The binder covers a surface built around an exposed β-strand of a nonstructural protein from Caudoviricetes, with a largely hydrophobic patch beside it and polar loops at the rim.

Target sequence: MIFQVRQGVFETNSSSTHTLTICSKDDFDKWKHGEVFWLDNDWGKLQTNKSFVTPEELEELTEKYNEEQHERIDAGDKFAKVLDIDKVLNERPDYDSWRDSYWDTERSSLEAYTTDDFYVRNGDLETYSETFTSPSGDEMVAFGAFGYDG

Starting minibinder, 73 residues: QLERLLARIKAELQELLGDDSVRVEAKKNGDVYEITITTSTTELDLLEIARAIYEVFKDVPHDVIRINIRREQ

A model of the two together, with the target as the first chain:
Amino acid sequence: MIFQVRQGVFETNSSSTHTLTICSKDDFDKWKHGEVFWLDNDWGKLQTNKSFVTPEELEELTEKYNEEQHERIDAGDKFAKVLDIDKVLNERPDYDSWRDSYWDTERSSLEAYTTDDFYVRNGDLETYSETFTSPSGDEMVAFGAFGYDG
Amino acid sequence: QLERLLARIKAELQELLGDDSVRVEAKKNGDVYEITITTSTTELDLLEIARAIYEVFKDVPHDVIRINIRREQ
């Protein structure tokens, strides 16, 4: 199956970046079954090199993040905010509602995603996933989202 | 080793995209590889790009390959 994307179709759109991820099918299936969160750690908010983390690992990472936020608050940073760990792990947006989206969740502050978060989070983006088998027999998944937001 | 991977990726993408001006940058963080591709090509087949890049990495340990595709501006 060939999937085609036409970048730059909307010439007045300032967004020109499409992102995709290649991971093992095992990791993708764990994510699909709710055993792990996917981390889009572009901004370096979490001190980890892993892209898929268990709830226990995400809790630990959030605790470290909150420790940094507490230090900023103690130093007078009025905009620093600690996150509610229970909400990070368990908050569920209304995936059928524009008003209660993933971006309103505590978890979105870390760009950590359940599968539902990723595939439902933005109705203006096209999402995909495709499995493939390498010549060496590795089962992999390419997944991502693309589109323009102006 | 990363520079050799980048050279191979660039060669594969130049052929796949028909774009000799493709730029490929990468950084490695543990077993996570982040690849940034800059191209003027307007028609992209994301699965074929993913397959081509994976073929370069098939014998290299990795956790995740993240591919950012940017329009030349």

The binder's third strand pairs with the backbone of target H18, L20 and I22, while its second helix lies across target I22, Y128, F132 and M140. All structures and outcomes here are computed predictions, with nothing measured in a lab. Each trial mutates the best binder so far, called the reference, and is compared with it.

## Trial 1: A50I

A50I ranks far lower than the starting design. Binder A50, in the second helix, rests against target I22, and with isoleucine there the binder cannot be placed reliably. A branched side chain probably needs more room than this close approach allows.

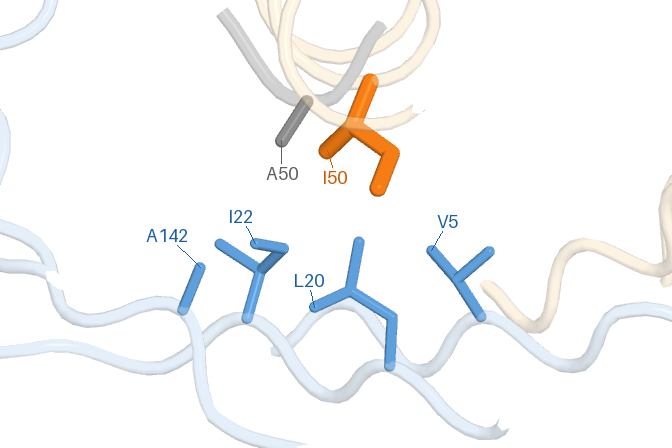
A50I is shown with the old side chain in gray, the new one in orange, and target V5, L20, I22 and A142 in blue. In every panel, a dashed line is a polar contact in that particular model; the discussion ignores those that don't recur across predictions.

## Trial 2: E43R+L44D+R71K

Predicted binding is weaker with E43R+L44D+R71K. Binder loop residues E43 and L44 and third-strand R71 have no consistent target partner in the reference. The variant's placement is uncertain, and the contacts do not explain the decline.

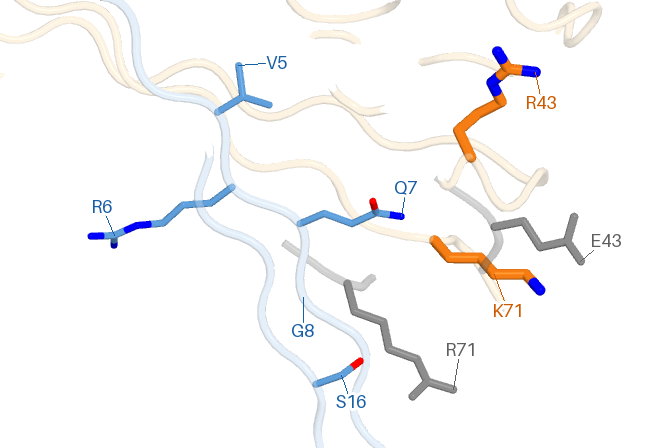
E43R and R71K are shown with target R6, Q7, G8 and S16.

## Trial 3: Y54F

Y54F is strongly disfavored by the calculation. On the binder's second helix, Y54 lies against target F132, S134 and M140 and hydrogen-bonds to target D138. Phenylalanine keeps the ring but yields no dependable complex. Since only the hydroxyl is removed, its hydrogen bond is probably an important anchor.

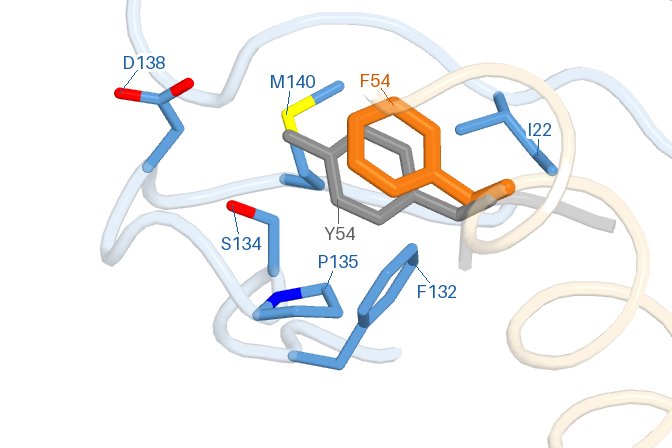
Y54F appears with target F132, S134, D138 and M140.

## Trial 4: L44I+E48M+R51L

L44I+E48M+R51L makes a poorer predicted binder. Of the original residues, only helix residue R51 steadily touches the target, at F132. Leucine may fail to replace arginine's long reach, but the variant's position is unresolved and no mutation is tested alone.

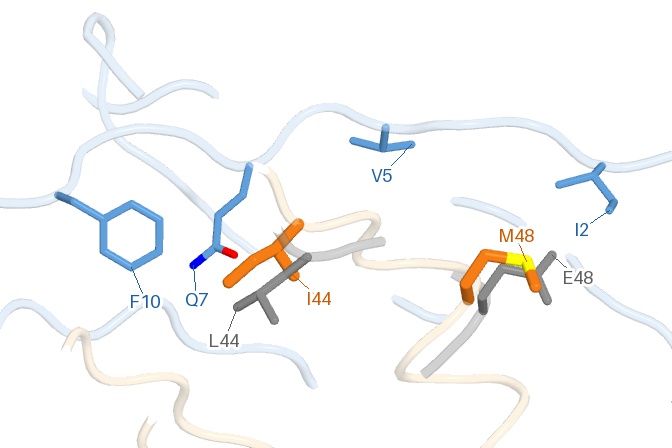
L44I and E48M are drawn with target I2, V5, Q7 and F10.

## Trial 5: E34D+E43D+L44K

The variant E34D+E43D+L44K ranks lower. Second-strand E34 sits near the like charge of target D42, and aspartate shortens the side chain without removing that charge. Neither loop position has a lasting contact to lose, and without a trustworthy complex the cause stays open.

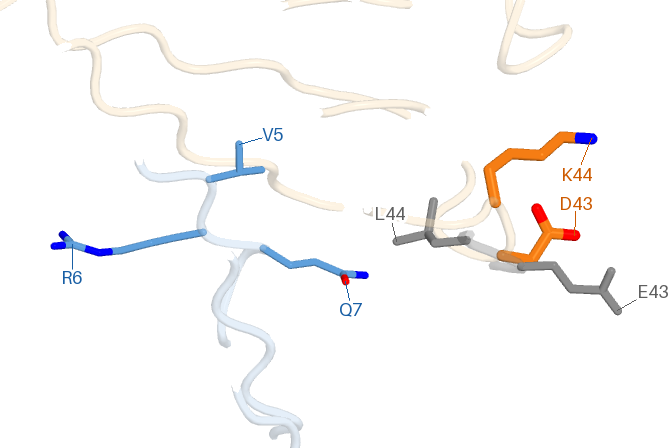
L44K and E43D appear with target V5, R6 and Q7.

## Trial 6: N29D+G30S+L44K

With N29D+G30S+L44K, predicted binding is much weaker. Binder N29, in the first strand, and neighboring loop residue G30 only graze the target around N49. The variant has no clear placement. Losing glycine could strain the turn, but such light contacts do not account for so large a drop.

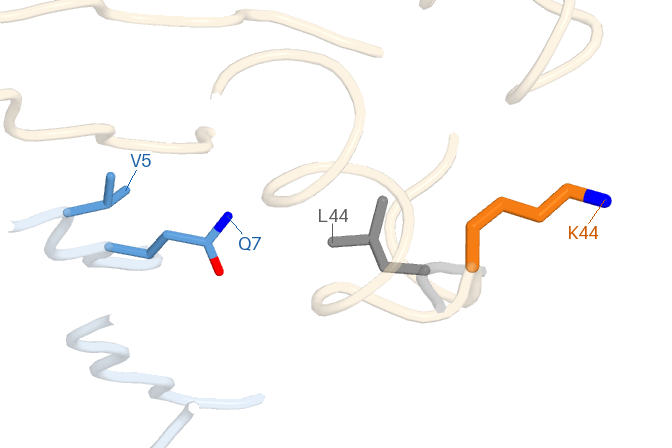
L44K is shown with target V5 and Q7.

## Trial 7: L47Y+I65V+I67W

The calculation strongly disfavors L47Y+I65V+I67W. Helix residue L47 meets target E130 and F132, while binder I65 and I67 pair with the target strand at I22 and L20. No convincing complex emerges. The new aromatic rings may crowd the interface, though trimming I65 could also contribute.

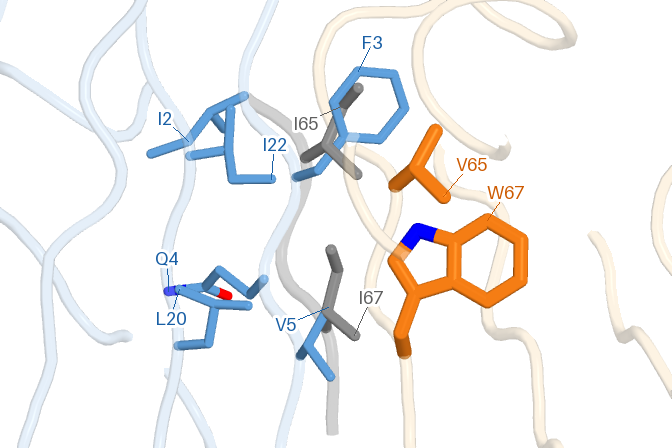
I67W and I65V are drawn with target V5, L20 and I22.

## Trial 8: T42D+R66F+I67W

T42D+R66F+I67W is a far poorer predicted binder. Binder loop residue T42 has no steady partner, but third-strand R66 hydrogen-bonds to target S51 and the L39 backbone, which a phenylalanine side chain cannot do. Tryptophan at binder position 67 again accompanies an uncertain placement, so lost bonds and excess bulk are both plausible causes.

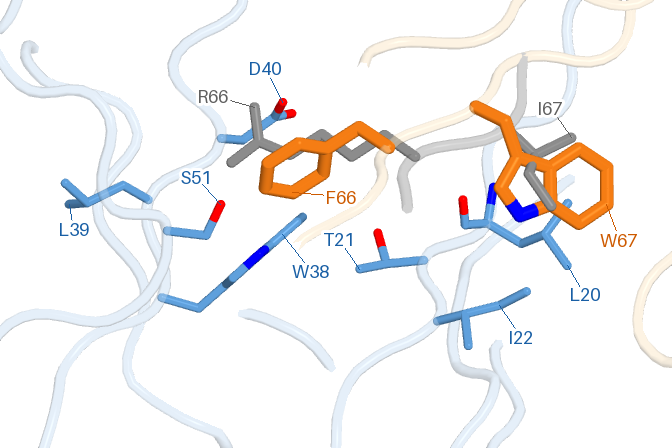
R66F and I67W are laid onto the reference pose, with target L20, I22, L39, D40 and S51.

## Trial 9: L47K

On its own, L47K ranks lower. The helix leucine lies against target E130 and F132. Lysine might seem a good partner for that glutamate, yet no reliable arrangement results. The target's adjacent aromatic ring probably suits a nonpolar neighbor better.

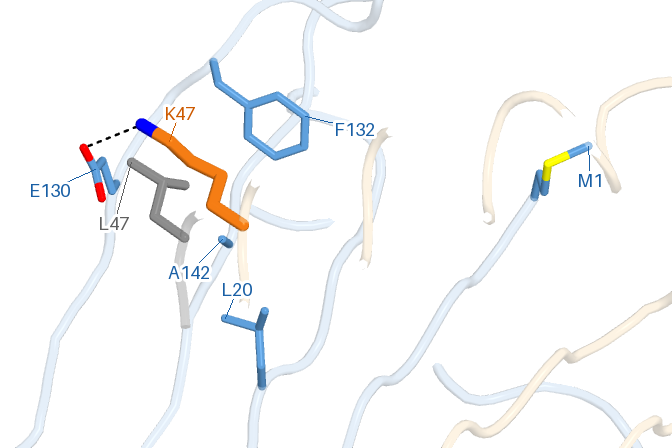
L47K appears with target L20, E130, F132 and A142.

## Trial 10: L47V+N68H+Q73E

L47V+N68H+Q73E is disfavored by the calculation. Valine shortens the side chain facing target E130 and F132. In the reference, third-strand N68 only brushes target H18 and T19, and the binder's terminal Q73 has no regular partner. The variant is not placed with confidence, and no single mutation can be blamed.

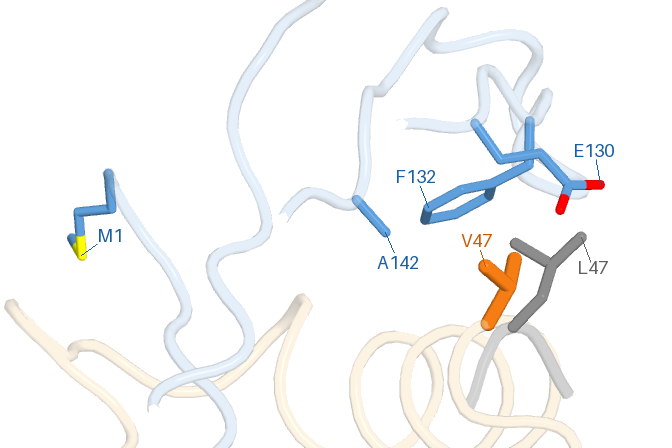
L47V is drawn with target E130, F132 and A142.

## Trial 11: K27R+N29R+I67V

Predicted binding is stronger with K27R+N29R+I67V, which becomes the reference. In the binder's first strand, R27 stays unengaged, but R29 replaces a glancing contact with a salt bridge to target D42. Binder V67 keeps the backbone bond and packing with target L20 while giving up target I22. Elsewhere, binder D63 gains contact with target K50 and a hydrogen bond to target S51. The charge pair is a plausible source of the gain, although it is not isolated.

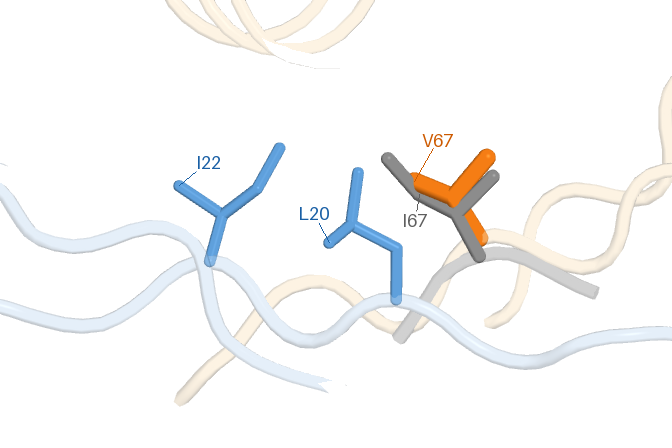
I67V is shown with target L20 and I22.

## Trial 12: V32I+D63S+R71Q

V32I+D63S+R71Q ranks lower than the new reference. Second-strand I32 now presses against target N49 and K50, and binder Q71 hydrogen-bonds to target S16. However, the serine at loop position 63 loses aspartate's bonds to target S51, the R29 salt bridge disappears, and binder V64 leaves target T21 and C23. These losses appear to outweigh the new contacts.

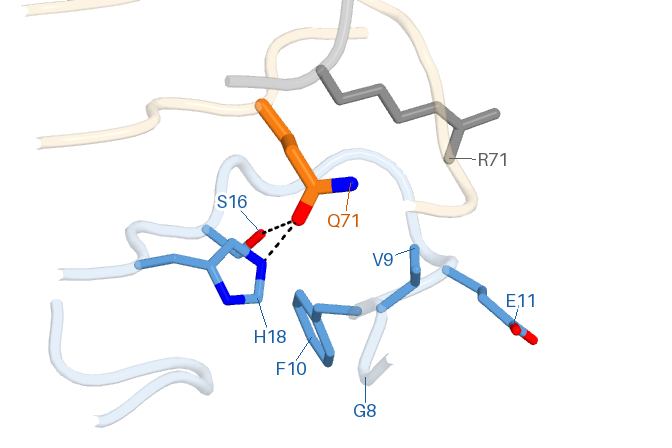
R71Q appears with target F10, E11, S16 and H18.

## Trial 13: L46E+L47V+N68L

L46E+L47V+N68L gives a better predicted binder and is carried forward. Helix residue E46 retains leucine's contact with target Y128, loses target F146, and hydrogen-bonds to target H18, a suitable partner for a carboxylate. Binder V47 touches target E130 as well as F132, while L68 gives up a hydrogen bond to target T19. Binder L44 now reaches target H18, and A50 adds target L20 and F132, suggesting a more closely seated helix. L47V also occurs in the disfavored trial 10, so its own contribution is unclear.

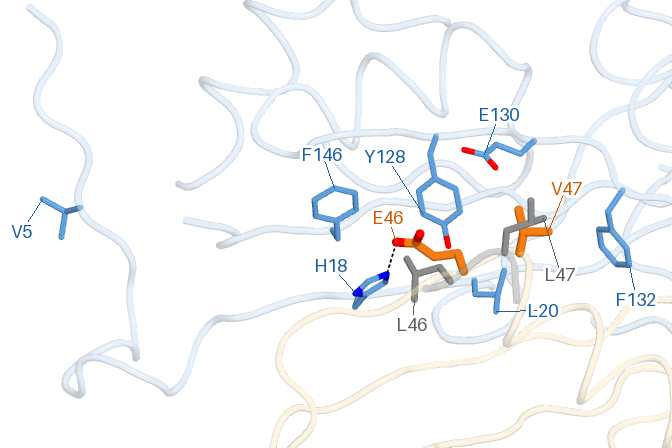
L46E and L47V are drawn with target H18, Y128, E130, F132 and F146.

## Trial 14: V32A

The calculation favors V32A, and it joins the reference. The second-strand valine only skims target N49 and S51, and alanine keeps just the light touch on S51. Its binder neighbor D31 now forms a backbone hydrogen bond with target N49, and binder D63 is no longer close to the like charge of target D27. The smaller side chain probably lets the two loops settle together.

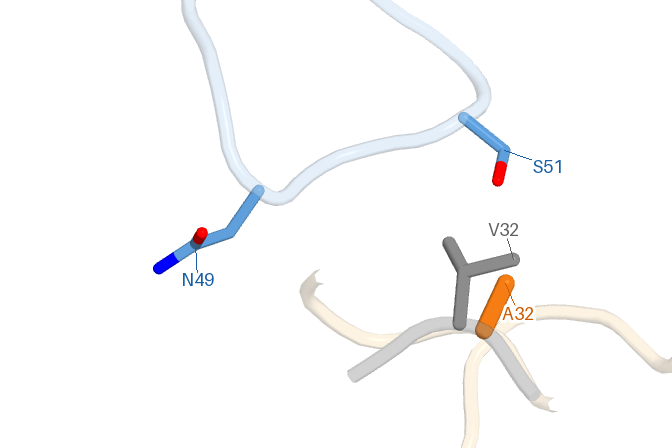
V32A is shown with target N49 and S51.

## Trial 15: T42R+R51K+V64S

T42R+R51K+V64S ranks far lower. Binder loop residue V64 nestles among target C23, W38, S51 and F52, whereas serine finds no stable contact. Binder K51 keeps target F132 but loses P135, and binder R42 has no steady partner. The binder shifts, breaking its D31 and D63 hydrogen bonds. Loss of nonpolar packing at position 64 is a likely contributor.

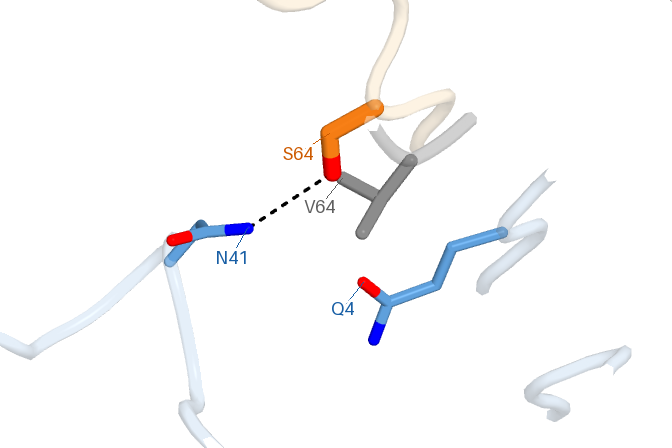
V64S is shown with the old binder laid onto the new pose, alongside target Q4 and N41.

## Trial 16: E34L+E55F+V64E

Predicted binding is far weaker for E34L+E55F+V64E. Binder E64 hydrogen-bonds to target S51 but abandons valine's packing, helix residue F55 loosens the contact with target P135, and binder position 34 remains unengaged. The binder shifts again, losing the R29 salt bridge and the D31 contacts. Together with trial 15, this suggests that position 64 needs a nonpolar side chain.

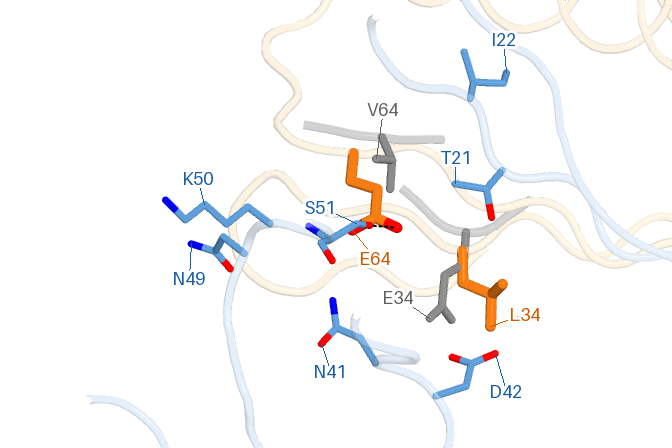
V64E and E34L appear with target T21, D42, N49 and S51.

## Trial 17: Q73N

Q73N ranks about the same, so the reference is unchanged. The binder's terminal glutamine has no persistent contact, and asparagine merely brushes target N13. Exchanging similar amides at a loose end appears to matter little.

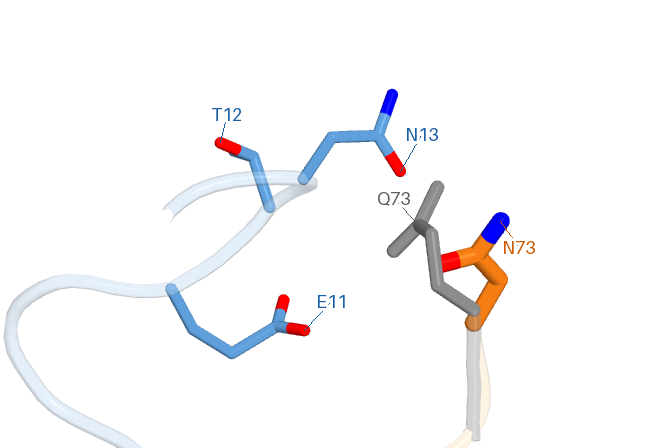
Q73N is drawn with target E11, T12 and N13.

## Trial 18: E46V+I65E+R71I

E46V+I65E+R71I is heavily disfavored by the calculation. Valine cannot make binder E46's side-chain hydrogen bond to target H18, glutamate puts a charge where binder I65 meets hydrophobic target I22, and isoleucine replaces an arginine that now rests on target F10. Any of these could matter, and no reliable complex is available to distinguish them.

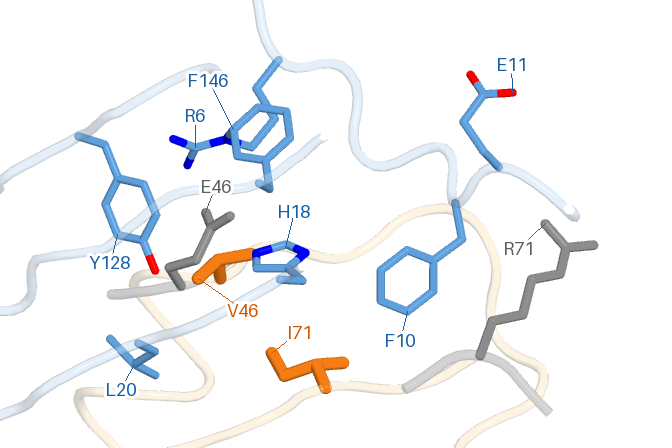
E46V and R71I are laid onto the reference pose, with target F10, H18, Y128 and F146.

## Trial 19: R29Q+R51Q+R71L

R29Q+R51Q+R71L produces a much poorer predicted binder. Neutral Q29 loses the salt bridge to target D42, and binder Q51 keeps target F132 but not P135. Binder L71 exchanges packing against target F10 for a backbone bond to target S16. The lost salt bridge fits the reading of trial 11, but all three arginines change together.

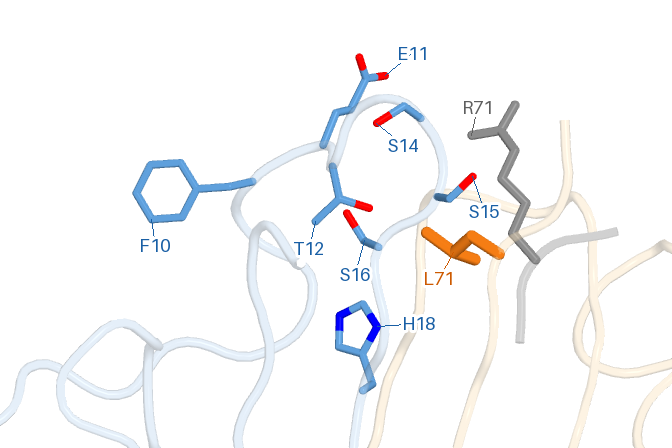
R71L appears with target F10, E11, S16 and H18.

## What the target wants from a binder

The best design is the reference from trial 14, K27R+N29R+V32A+L46E+L47V+I67V+N68L. It ranks far higher than the start, and its interface is predicted with confidence.

Final sequence: QLERLLARIKAELQELLGDDSVRVEARKRGDAYEITITTSTTELDEVEIARAIYEVFKDVPHDVIRVLIRREQ

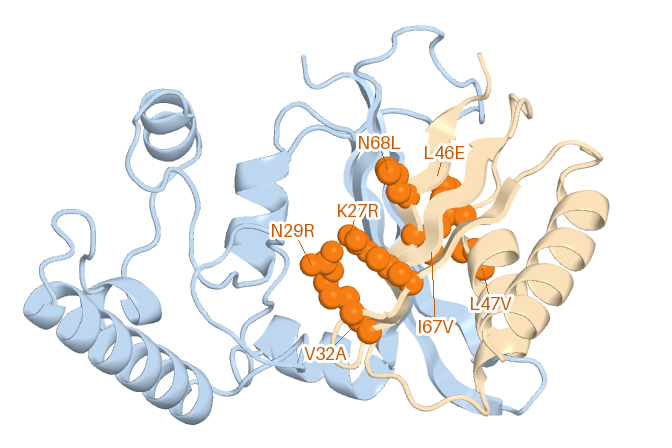
The final complex shows the target in pale blue and the binder in pale orange, with side chains that differ from the start as orange spheres.

The predictions favor a binder strand whose I65, V67 and I69 pair with target I22, L20 and H18 and carry aliphatic side chains. On the adjoining helix, single mutations give the clearest guidance: keep position 50 small, keep the Y54 hydroxyl for target D138, and avoid lysine at 47, where leucine or valine contacts target F132. In the second strand, alanine is favored over valine at 32.

Combined mutations suggest, less firmly, a nonpolar residue at binder position 64, arginine at 29 for target D42, and glutamate at 46 for target H18. They also support keeping binder D63 and R66 for polar bonds to the target's loops, and R51 and R71 for packing against target P135 and F10. The calculation disfavors combinations that put tryptophan at binder position 67, serine or glutamate at 64, or glutamate at 65, and those that gain peripheral hydrogen bonds at the expense of established contacts.